# Designing an antibody Fv against a Rho-binding antiterminator

The binder covers a surface of strands and loops on a Rho-binding antiterminator from the Bacteroidota/Chlorobiota group, where hydrophobic side chains lie among charged ones. All structures and outcomes here are computed, with no experimental check.

Target: MTDKYKPISCTYHDILESVTVMKEICNIVYIDEQKVQHSVRSRITDIFARSGEEYIKLEDGTLIRLDRIRLVNETWFDQDKC

Starting Fv: VH: EVQLVQSGAEVKKPGASVKVSCKASGYIVERYYMYWVRQAPGQGLEWIGEILSKLDVRNFNEKFKSRATLTVDTSTSTAYLELSSLRSEDTAVYYCARIGTLNYWGQGTLVTVSS VL: DIQMTQSPSSLSASVGDRVTITCKASQNIGIDLAWFQQKPGKAPKGLIRSAGRLLSGVPSRFSGSGSGTDFTLTISSLQPEDFATYYCQQTNRIPLTFGQGTKVEIK

Co-folded model of the target and the binder:
Amino acid sequence: MTDKYKPISCTYHDILESVTVMKEICNIVYIDEQKVQHSVRSRITDIFARSGEEYIKLEDGTLIRLDRIRLVNETWFDQDKC
Amino acid sequence: EVQLVQSGAEVKKPGASVKVSCKASGYIVERYYMYWVRQAPGQGLEWIGEILSKLDVRNFNEKFKSRATLTVDTSTSTAYLELSSLRSEDTAVYYCARIGTLNYWGQGTLVTVSS
Amino acid sequence: DIQMTQSPSSLSASVGDRVTITCKASQNIGIDLAWFQQKPGKAPKGLIRSAGRLLSGVPSRFSGSGSGTDFTLTISSLQPEDFATYYCQQTNRIPLTFGQGTKVEIK
């Protein structure tokens, strides 16, 4: 099941780009397509767009759609609009 | 200002349990990771685990996973470490901490385990 | 578990001295290393994260460097308040392990 993509705040994009460029290890909490919560420790290796949706890529190749991210380190990804 | 204030020293016998409290003020305790670290007398630091209670996330050093319980009571803004089946080697100062871009530490809680 | 080994275990120095402490990881940890300062009877205080990034409020005489397995903490001009024990900690993977500590004493 795939929910409709909801773009996230520009502030969150900036945070994701920053940790990616700095190659920081991150604590990431996200919800997958099956509504299951995951807590992982990984660097973000890429940020990209595909078919109008934006994703981050983790070290193990996992792709996370940005609107499914709940927390990166100390930053909560509330669904506030840009 | 952020403060972490821990419960007082405890003396326990082997086989007992201890529950150390860490009262947080100046921030929303359940929205940040709370770390627990201990230090045996005259020795270095040992990471026990962490909790992010808002999202029900807990990570443990495997050494403690079967004996340690981490909780947060949001109504009192208090984090807890409970350690069961105590042994003499569990004698240590136990610290709570919020570690991130800014670091805040509790004052420590001495737990002494002796026969 | 990743073992963290500090050198030296202790050192004596005078105010104004340049002090260097090393930390070696048993496995490659990239830049995922933090440094802490602890004074007797006190909780630790964070100094550096990500090998070389100073935390807010930490004096600029502290610096960190390194990547992979070999890391250093440098105090460029030792001050009276810097006499303490210093710990490195790897933050690459759980359990988040510390070095055994380096005690810096007044000569």

Binder residues carry VH or VL and are numbered sequentially along each chain; unprefixed residues belong to the target. Each trial alters the template, the best design so far, and is compared with it.

## Trial 1: VH Y33T/L52F

Problem: What does VH Y33T/L52F do to binding?

Solution: It sharply weakens predicted binding. In the template, VH Tyr33 (CDR-H1) rests against Asn27 and VH Leu52 (CDR-H2) against Leu71. The variant has no reliable pose, so neither change can be singled out.

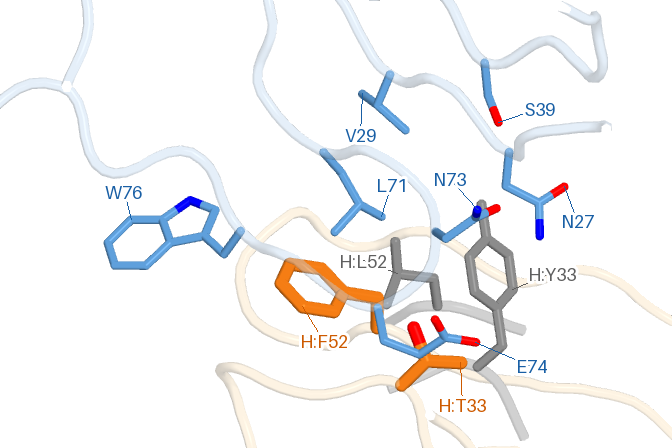
VH Y33T/L52F near Asn27 and Leu71, with old side chains gray, new ones orange and target residues blue. Each close-up shows one of several predicted models, with close polar atoms joined by dashes; the discussion ignores those that don't recur across predictions.

## Trial 2: VH R98K / VL R49N

Problem: Should we worry about VH R98K / VL R49N?

Solution: Yes, binding is predicted to worsen. VH Lys98 (CDR-H3) hardly reaches Glu74, and framework residue VL Asn49 makes no lasting contact. The shorter side chains give up salt bridges to Glu74 and Glu24, respectively, with nothing in return.

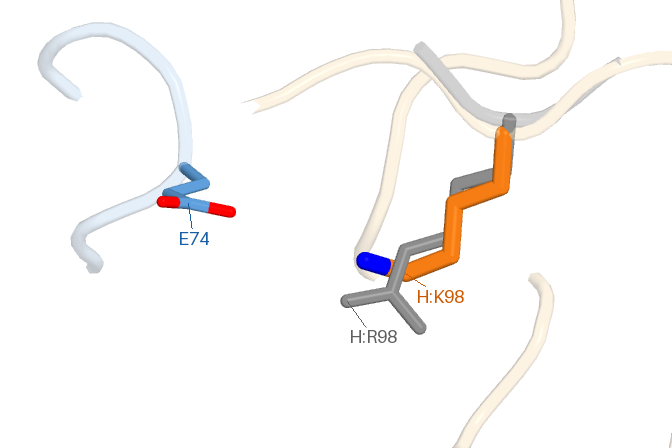
VH R98K beside Glu74.

## Trial 3: VH T101D / VL D32S

Problem: Identify the impact of VH T101D / VL D32S.

Solution: Predicted binding strength increases, making this the template. VL Ser32 (CDR-L1) still touches Ile25 and replaces a salt bridge to Arg43 with a hydrogen bond. Arg43 also gains hydrogen bonds to VL Asn92 and the VL Ile29 backbone. This network may outweigh the repulsion in CDR-H3, where VH Asp101 puts a negative charge beside Glu74, the threonine's former hydrogen-bond partner.

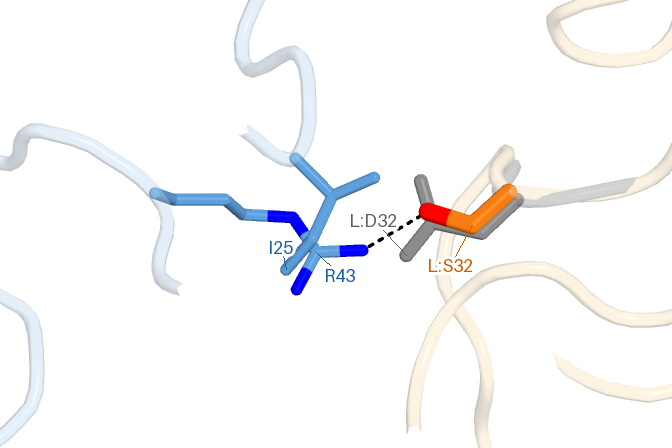
VL D32S beside Ile25 and Arg43.

## Trial 4: VH R31Q/Y33N

Problem: What verdict would you give VH R31Q/Y33N?

Solution: Very unfavourable; modelled binding drops steeply. VH Gln31 (CDR-H1) preserves the packing and backbone hydrogen bond with Trp76, but the small VH Asn33 only grazes Asn27. Arg43 also loses its bonds to VL Ile29 and VL Ser32, suggesting a wider disturbance.

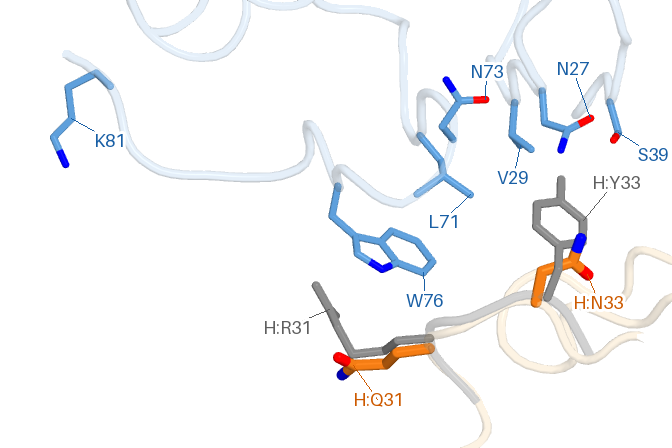
VH R31Q/Y33N near Trp76 and Asn27.

## Trial 5: VH R31K/Y33W

Problem: How does VH R31K/Y33W affect binding?

Solution: It weakens predicted binding. VH Lys31 retains the Trp76 contacts, while VH Trp33 spreads from Asn27 to Val29 and Leu71 and hydrogen-bonds to the Asn73 backbone. VH Glu50 gains bonds to Asn27 and Arg41. However, Arg43 loses its VL hydrogen-bond network, perhaps because the larger ring shifts the binder.

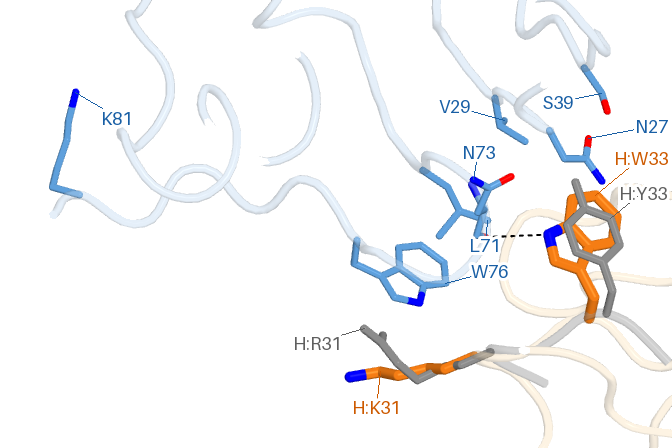
VH R31K/Y33W near Trp76, Asn27, Val29 and Leu71.

## Trial 6: VH K54Y/L55Y

Problem: Is VH K54Y/L55Y cause for concern?

Solution: Yes, binding is expected to be much worse. In CDR-H2, VH Tyr54 lies against Trp76 as the lysine does. VH Tyr55 keeps the leucine's contacts with Val29, Arg70 and Trp76 and adds packing against Gln37, while VH Leu52 leaves Leu71. Two adjacent rings may crowd this loop.

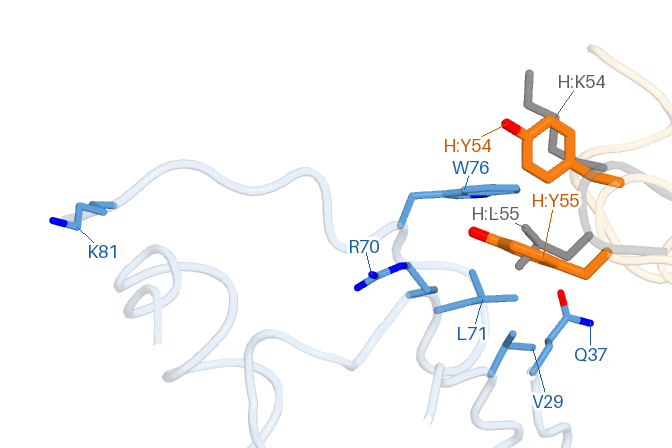
VH K54Y/L55Y near Val29, Gln37, Arg70 and Trp76.

## Trial 7: VH R31V / VL R49Y

Problem: Assess the impact of VH R31V / VL R49Y.

Solution: Computed binding strength decreases greatly, and no dependable pose emerges. Valine lacks the reach of VH Arg31 along Trp76, and tyrosine cannot reproduce the VL Arg49 salt bridge to Glu24; either could matter.

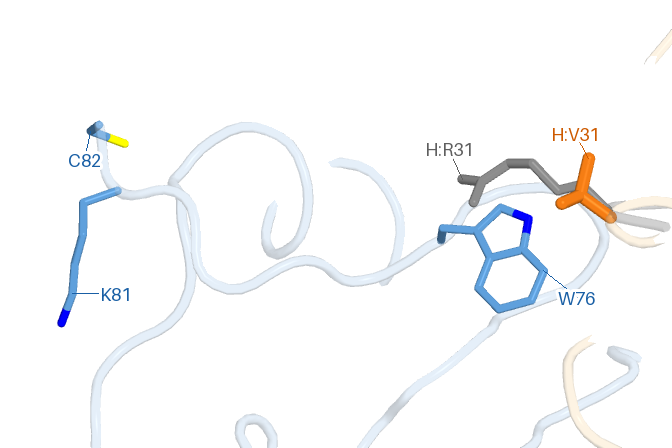
VH R31V near Trp76.

## Trial 8: VL G30Y/R93S

Problem: How would you judge VL G30Y/R93S?

Solution: Favourable; predicted binding goes up, and both changes enter the template. VL Tyr30 (CDR-L1) lies against Arg43, which glycine scarcely touches; aromatic rings suit arginine's flat, charged end. VL Ser93 (CDR-L3) only brushes Arg41, as its predecessor does, but removing a positive charge there may also help.

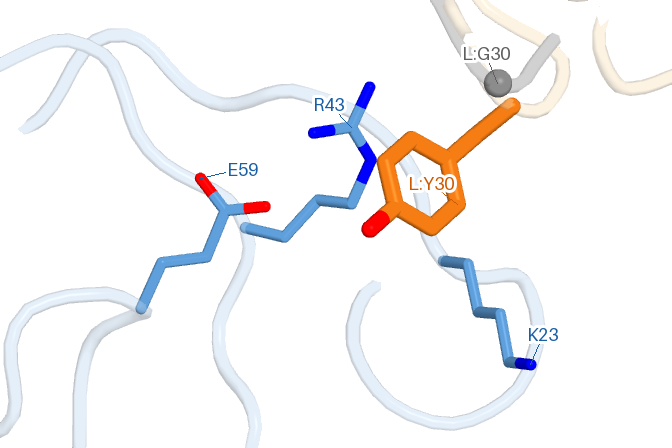
VL G30Y near Lys23, Arg43 and Glu59.

## Trial 9: VL T91G/N92D

Problem: What does VL T91G/N92D do to binding?

Solution: Modelled binding weakens. In CDR-L3, VL Gly91 keeps the backbone hydrogen bond to Arg41, and VL Asp92 turns a hydrogen bond with Arg43 into a salt bridge. These contacts do not explain the decline, though glycine might loosen the loop.

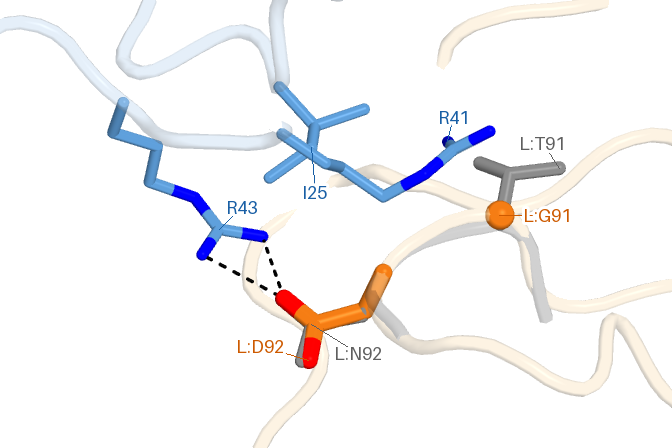
VL T91G/N92D near Arg41 and Arg43.

## Trial 10: VH Y33H/K54W

Problem: Should VH Y33H/K54W worry us?

Solution: Yes, predicted binding is far poorer. The smaller ring of VH His33 only skims Asn27 and Leu71, and VH Leu52 loses Leu71. VH Trp54 merely preserves the lysine's contact with Trp76, apparently offering no compensation.

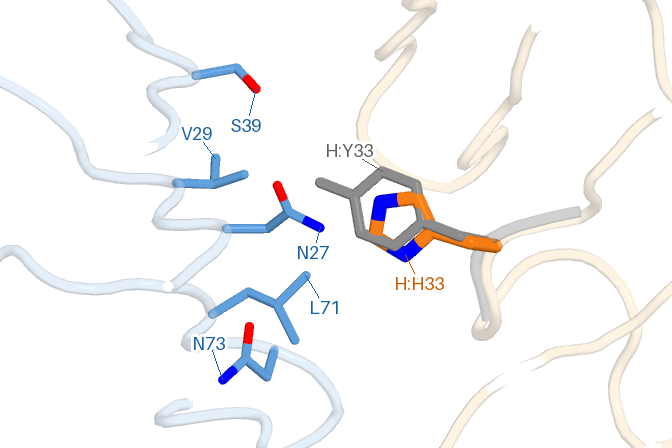
VH Y33H near Asn27 and Leu71.

## Trial 11: VH L55F/D101Y

Problem: Identify the effect of VH L55F/D101Y.

Solution: Expected binding strength decreases. VH Phe55 adds packing against Gln37 and Leu71, while VH Leu52 loses Leu71. VH Tyr101 removes the repulsion with Glu74, rests against it and keeps a backbone hydrogen bond. The richer contacts leave the loss unexplained.

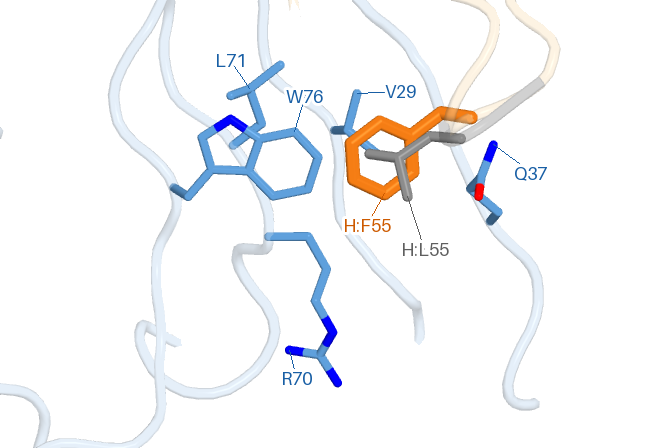
VH L55F among Val29, Gln37, Arg70, Leu71 and Trp76.

## Trial 12: VH R98Q / VL Y30M

Problem: What is your verdict on VH R98Q / VL Y30M?

Solution: Strongly unfavourable; computed binding falls a long way. Neutral VH Gln98 loses the Glu74 salt bridge, and VH Asp101 its backbone bond there. VL Met30 touches Lys23 as well as Arg43, but VL Arg49 and VL Arg53 (CDR-L2) both release Glu24. Losing polar contacts on both chains probably contributes.

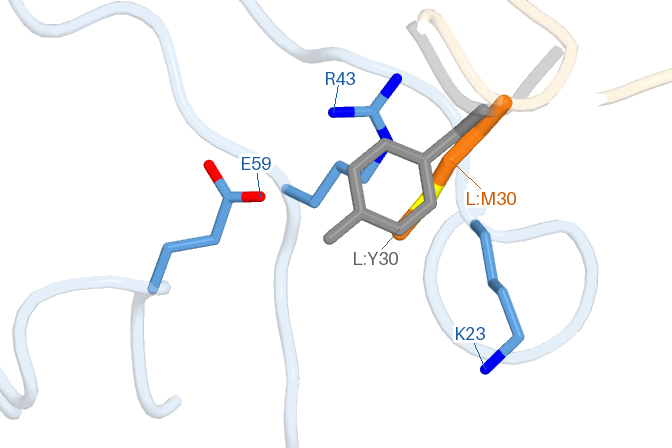
VL Y30M near Lys23 and Arg43.

## Trial 13: VH Y33E / VL N92H

Problem: How does VH Y33E / VL N92H affect binding?

Solution: Predicted binding weakens drastically, with no trustworthy pose. An acid replaces the ring against Asn27, and a bulkier histidine replaces a hydrogen-bond partner of Arg43. Their effects cannot be separated.

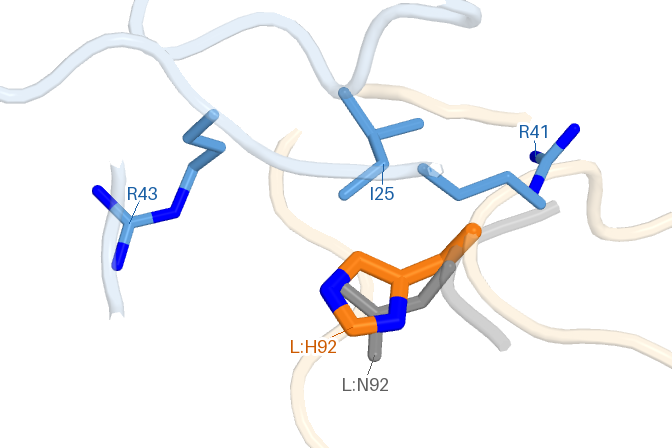
VL N92H near Ile25, Arg41 and Arg43.

## Trial 14: VH R31S/L55R

Problem: Is there reason to worry about VH R31S/L55R?

Solution: Yes, binding is predicted to suffer badly, and the pose is uncertain. Serine cannot span Trp76 and Asp78 as VH Arg31 does in the template. VH Arg55 would bring positive charge to a largely hydrophobic patch beside Arg70, plausibly a poor match.

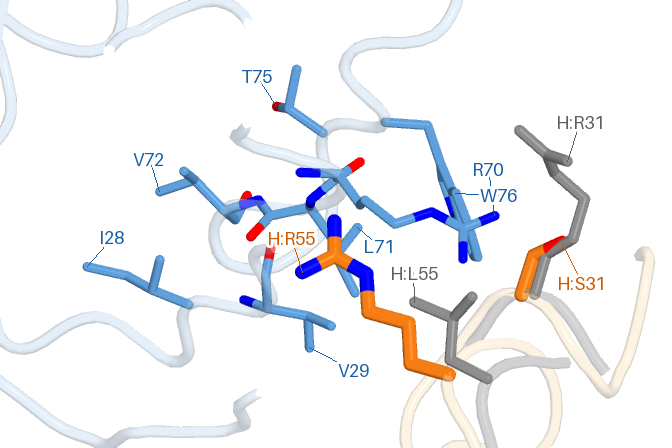
VH R31S/L55R laid onto the template's pose, near Val29, Arg70 and Trp76.

## Trial 15: VH L55F / VL S32N

Problem: Assess the effect of VH L55F / VL S32N.

Solution: Modelled binding strength decreases. VH Phe55 again reaches Gln37 and Leu71. VL Asn32 trades the serine's Arg43 hydrogen bond for bonds to the Lys23 and Ile25 backbones, and VL Arg53 loses Glu24. The new contacts apparently fail to repay those losses.

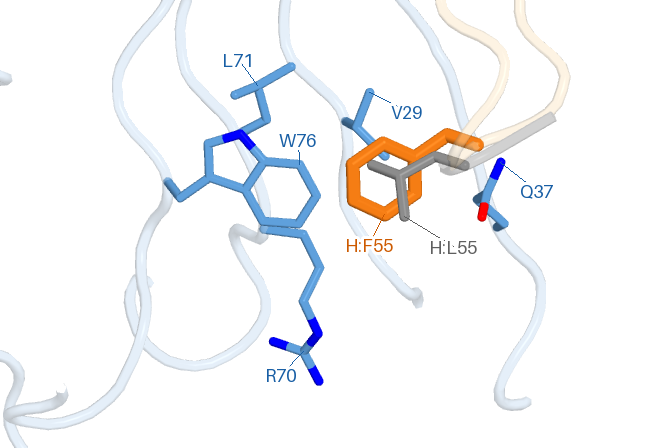
VH L55F among Val29, Gln37, Arg70, Leu71 and Trp76.

## Trial 16: VH Y33E/L55V

Problem: How would you rate VH Y33E/L55V?

Solution: Highly unfavourable; expected binding plunges. VH Glu33 hardly meets Asn27, and the shorter VH Val55 loses Arg70. Glu74 parts from VH Tyr32 and VH Arg98, and Leu71 from VH Leu52, suggesting a looser fit across VH.

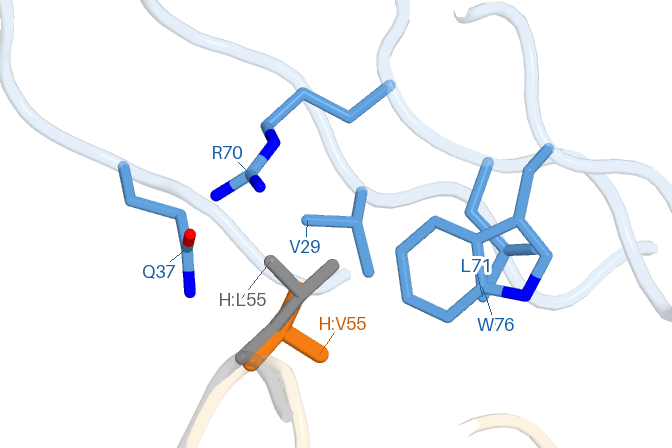
VH L55V near Val29, Arg70 and Trp76.

## Trial 17: VH K54G/D101R

Problem: What does VH K54G/D101R do to binding?

Solution: It strengthens predicted binding and becomes the template. VH Arg101 keeps the backbone bond to Glu74 and removes the like-charge pairing, though it forms no salt bridge. VH Gly54 largely withdraws from Trp76, and VH Leu55 takes over Leu71 from VH Leu52. Charge relief or a freer loop may outweigh the salt bridges lost by VH Arg98 and VL Arg49.

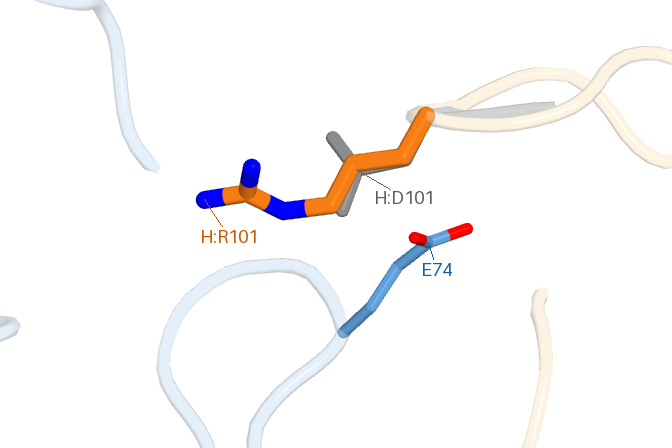
VH D101R beside Glu74.

## The resulting design

The best design comes from trial 17 and carries VH K54G/T101R and VL G30Y/D32S/R93S. It has a confidently modelled interface and is predicted to bind far better than the starting Fv.

Final Fv: VH: EVQLVQSGAEVKKPGASVKVSCKASGYIVERYYMYWVRQAPGQGLEWIGEILSGLDVRNFNEKFKSRATLTVDTSTSTAYLELSSLRSEDTAVYYCARIGRLNYWGQGTLVTVSS VL: DIQMTQSPSSLSASVGDRVTITCKASQNIYISLAWFQQKPGKAPKGLIRSAGRLLSGVPSRFSGSGSGTDFTLTISSLQPEDFATYYCQQTNSIPLTFGQGTKVEIK

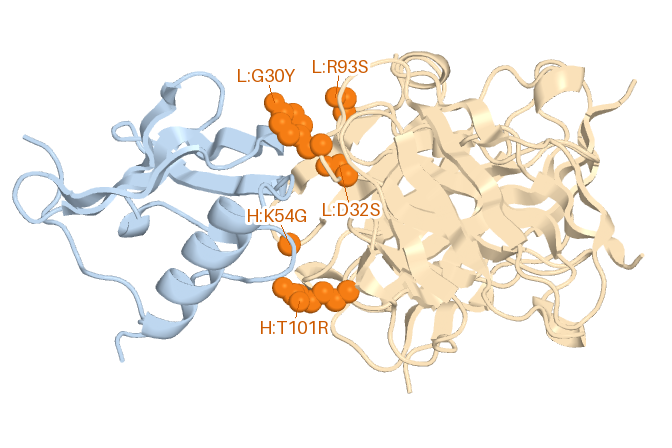
The whole complex, with the target pale blue, the binder pale orange and changed side chains as orange spheres.

## What this target wants

Because changes come in pairs, preferences at single positions are inferences. On VH, the predictions favour Tyr33 against the target's Asn27, and a medium-sized hydrophobe, VH Leu55, among Val29, Arg70, Leu71 and Trp76. VH Arg31 supplies the length and charge to span Trp76 and Asp78. Every variant replacing one of these three fares worse. Glu74 is served by VH Tyr32 packing and a backbone bond at VH 101, preferably without a negative charge.

On VL, the predictions favour surrounding Arg43 with an aromatic ring at VL 30 and neutral hydrogen-bond partners: VL Ser32, VL Asn92 and the VL Ile29 backbone. VL Thr91 holds Arg41 through a backbone bond, and VL Arg53 pairs with Glu24.

The predictions argue against large rings at VH 54 and 55, against disturbing the Arg43 network, and against assuming that extra contacts or salt bridges make a better binder.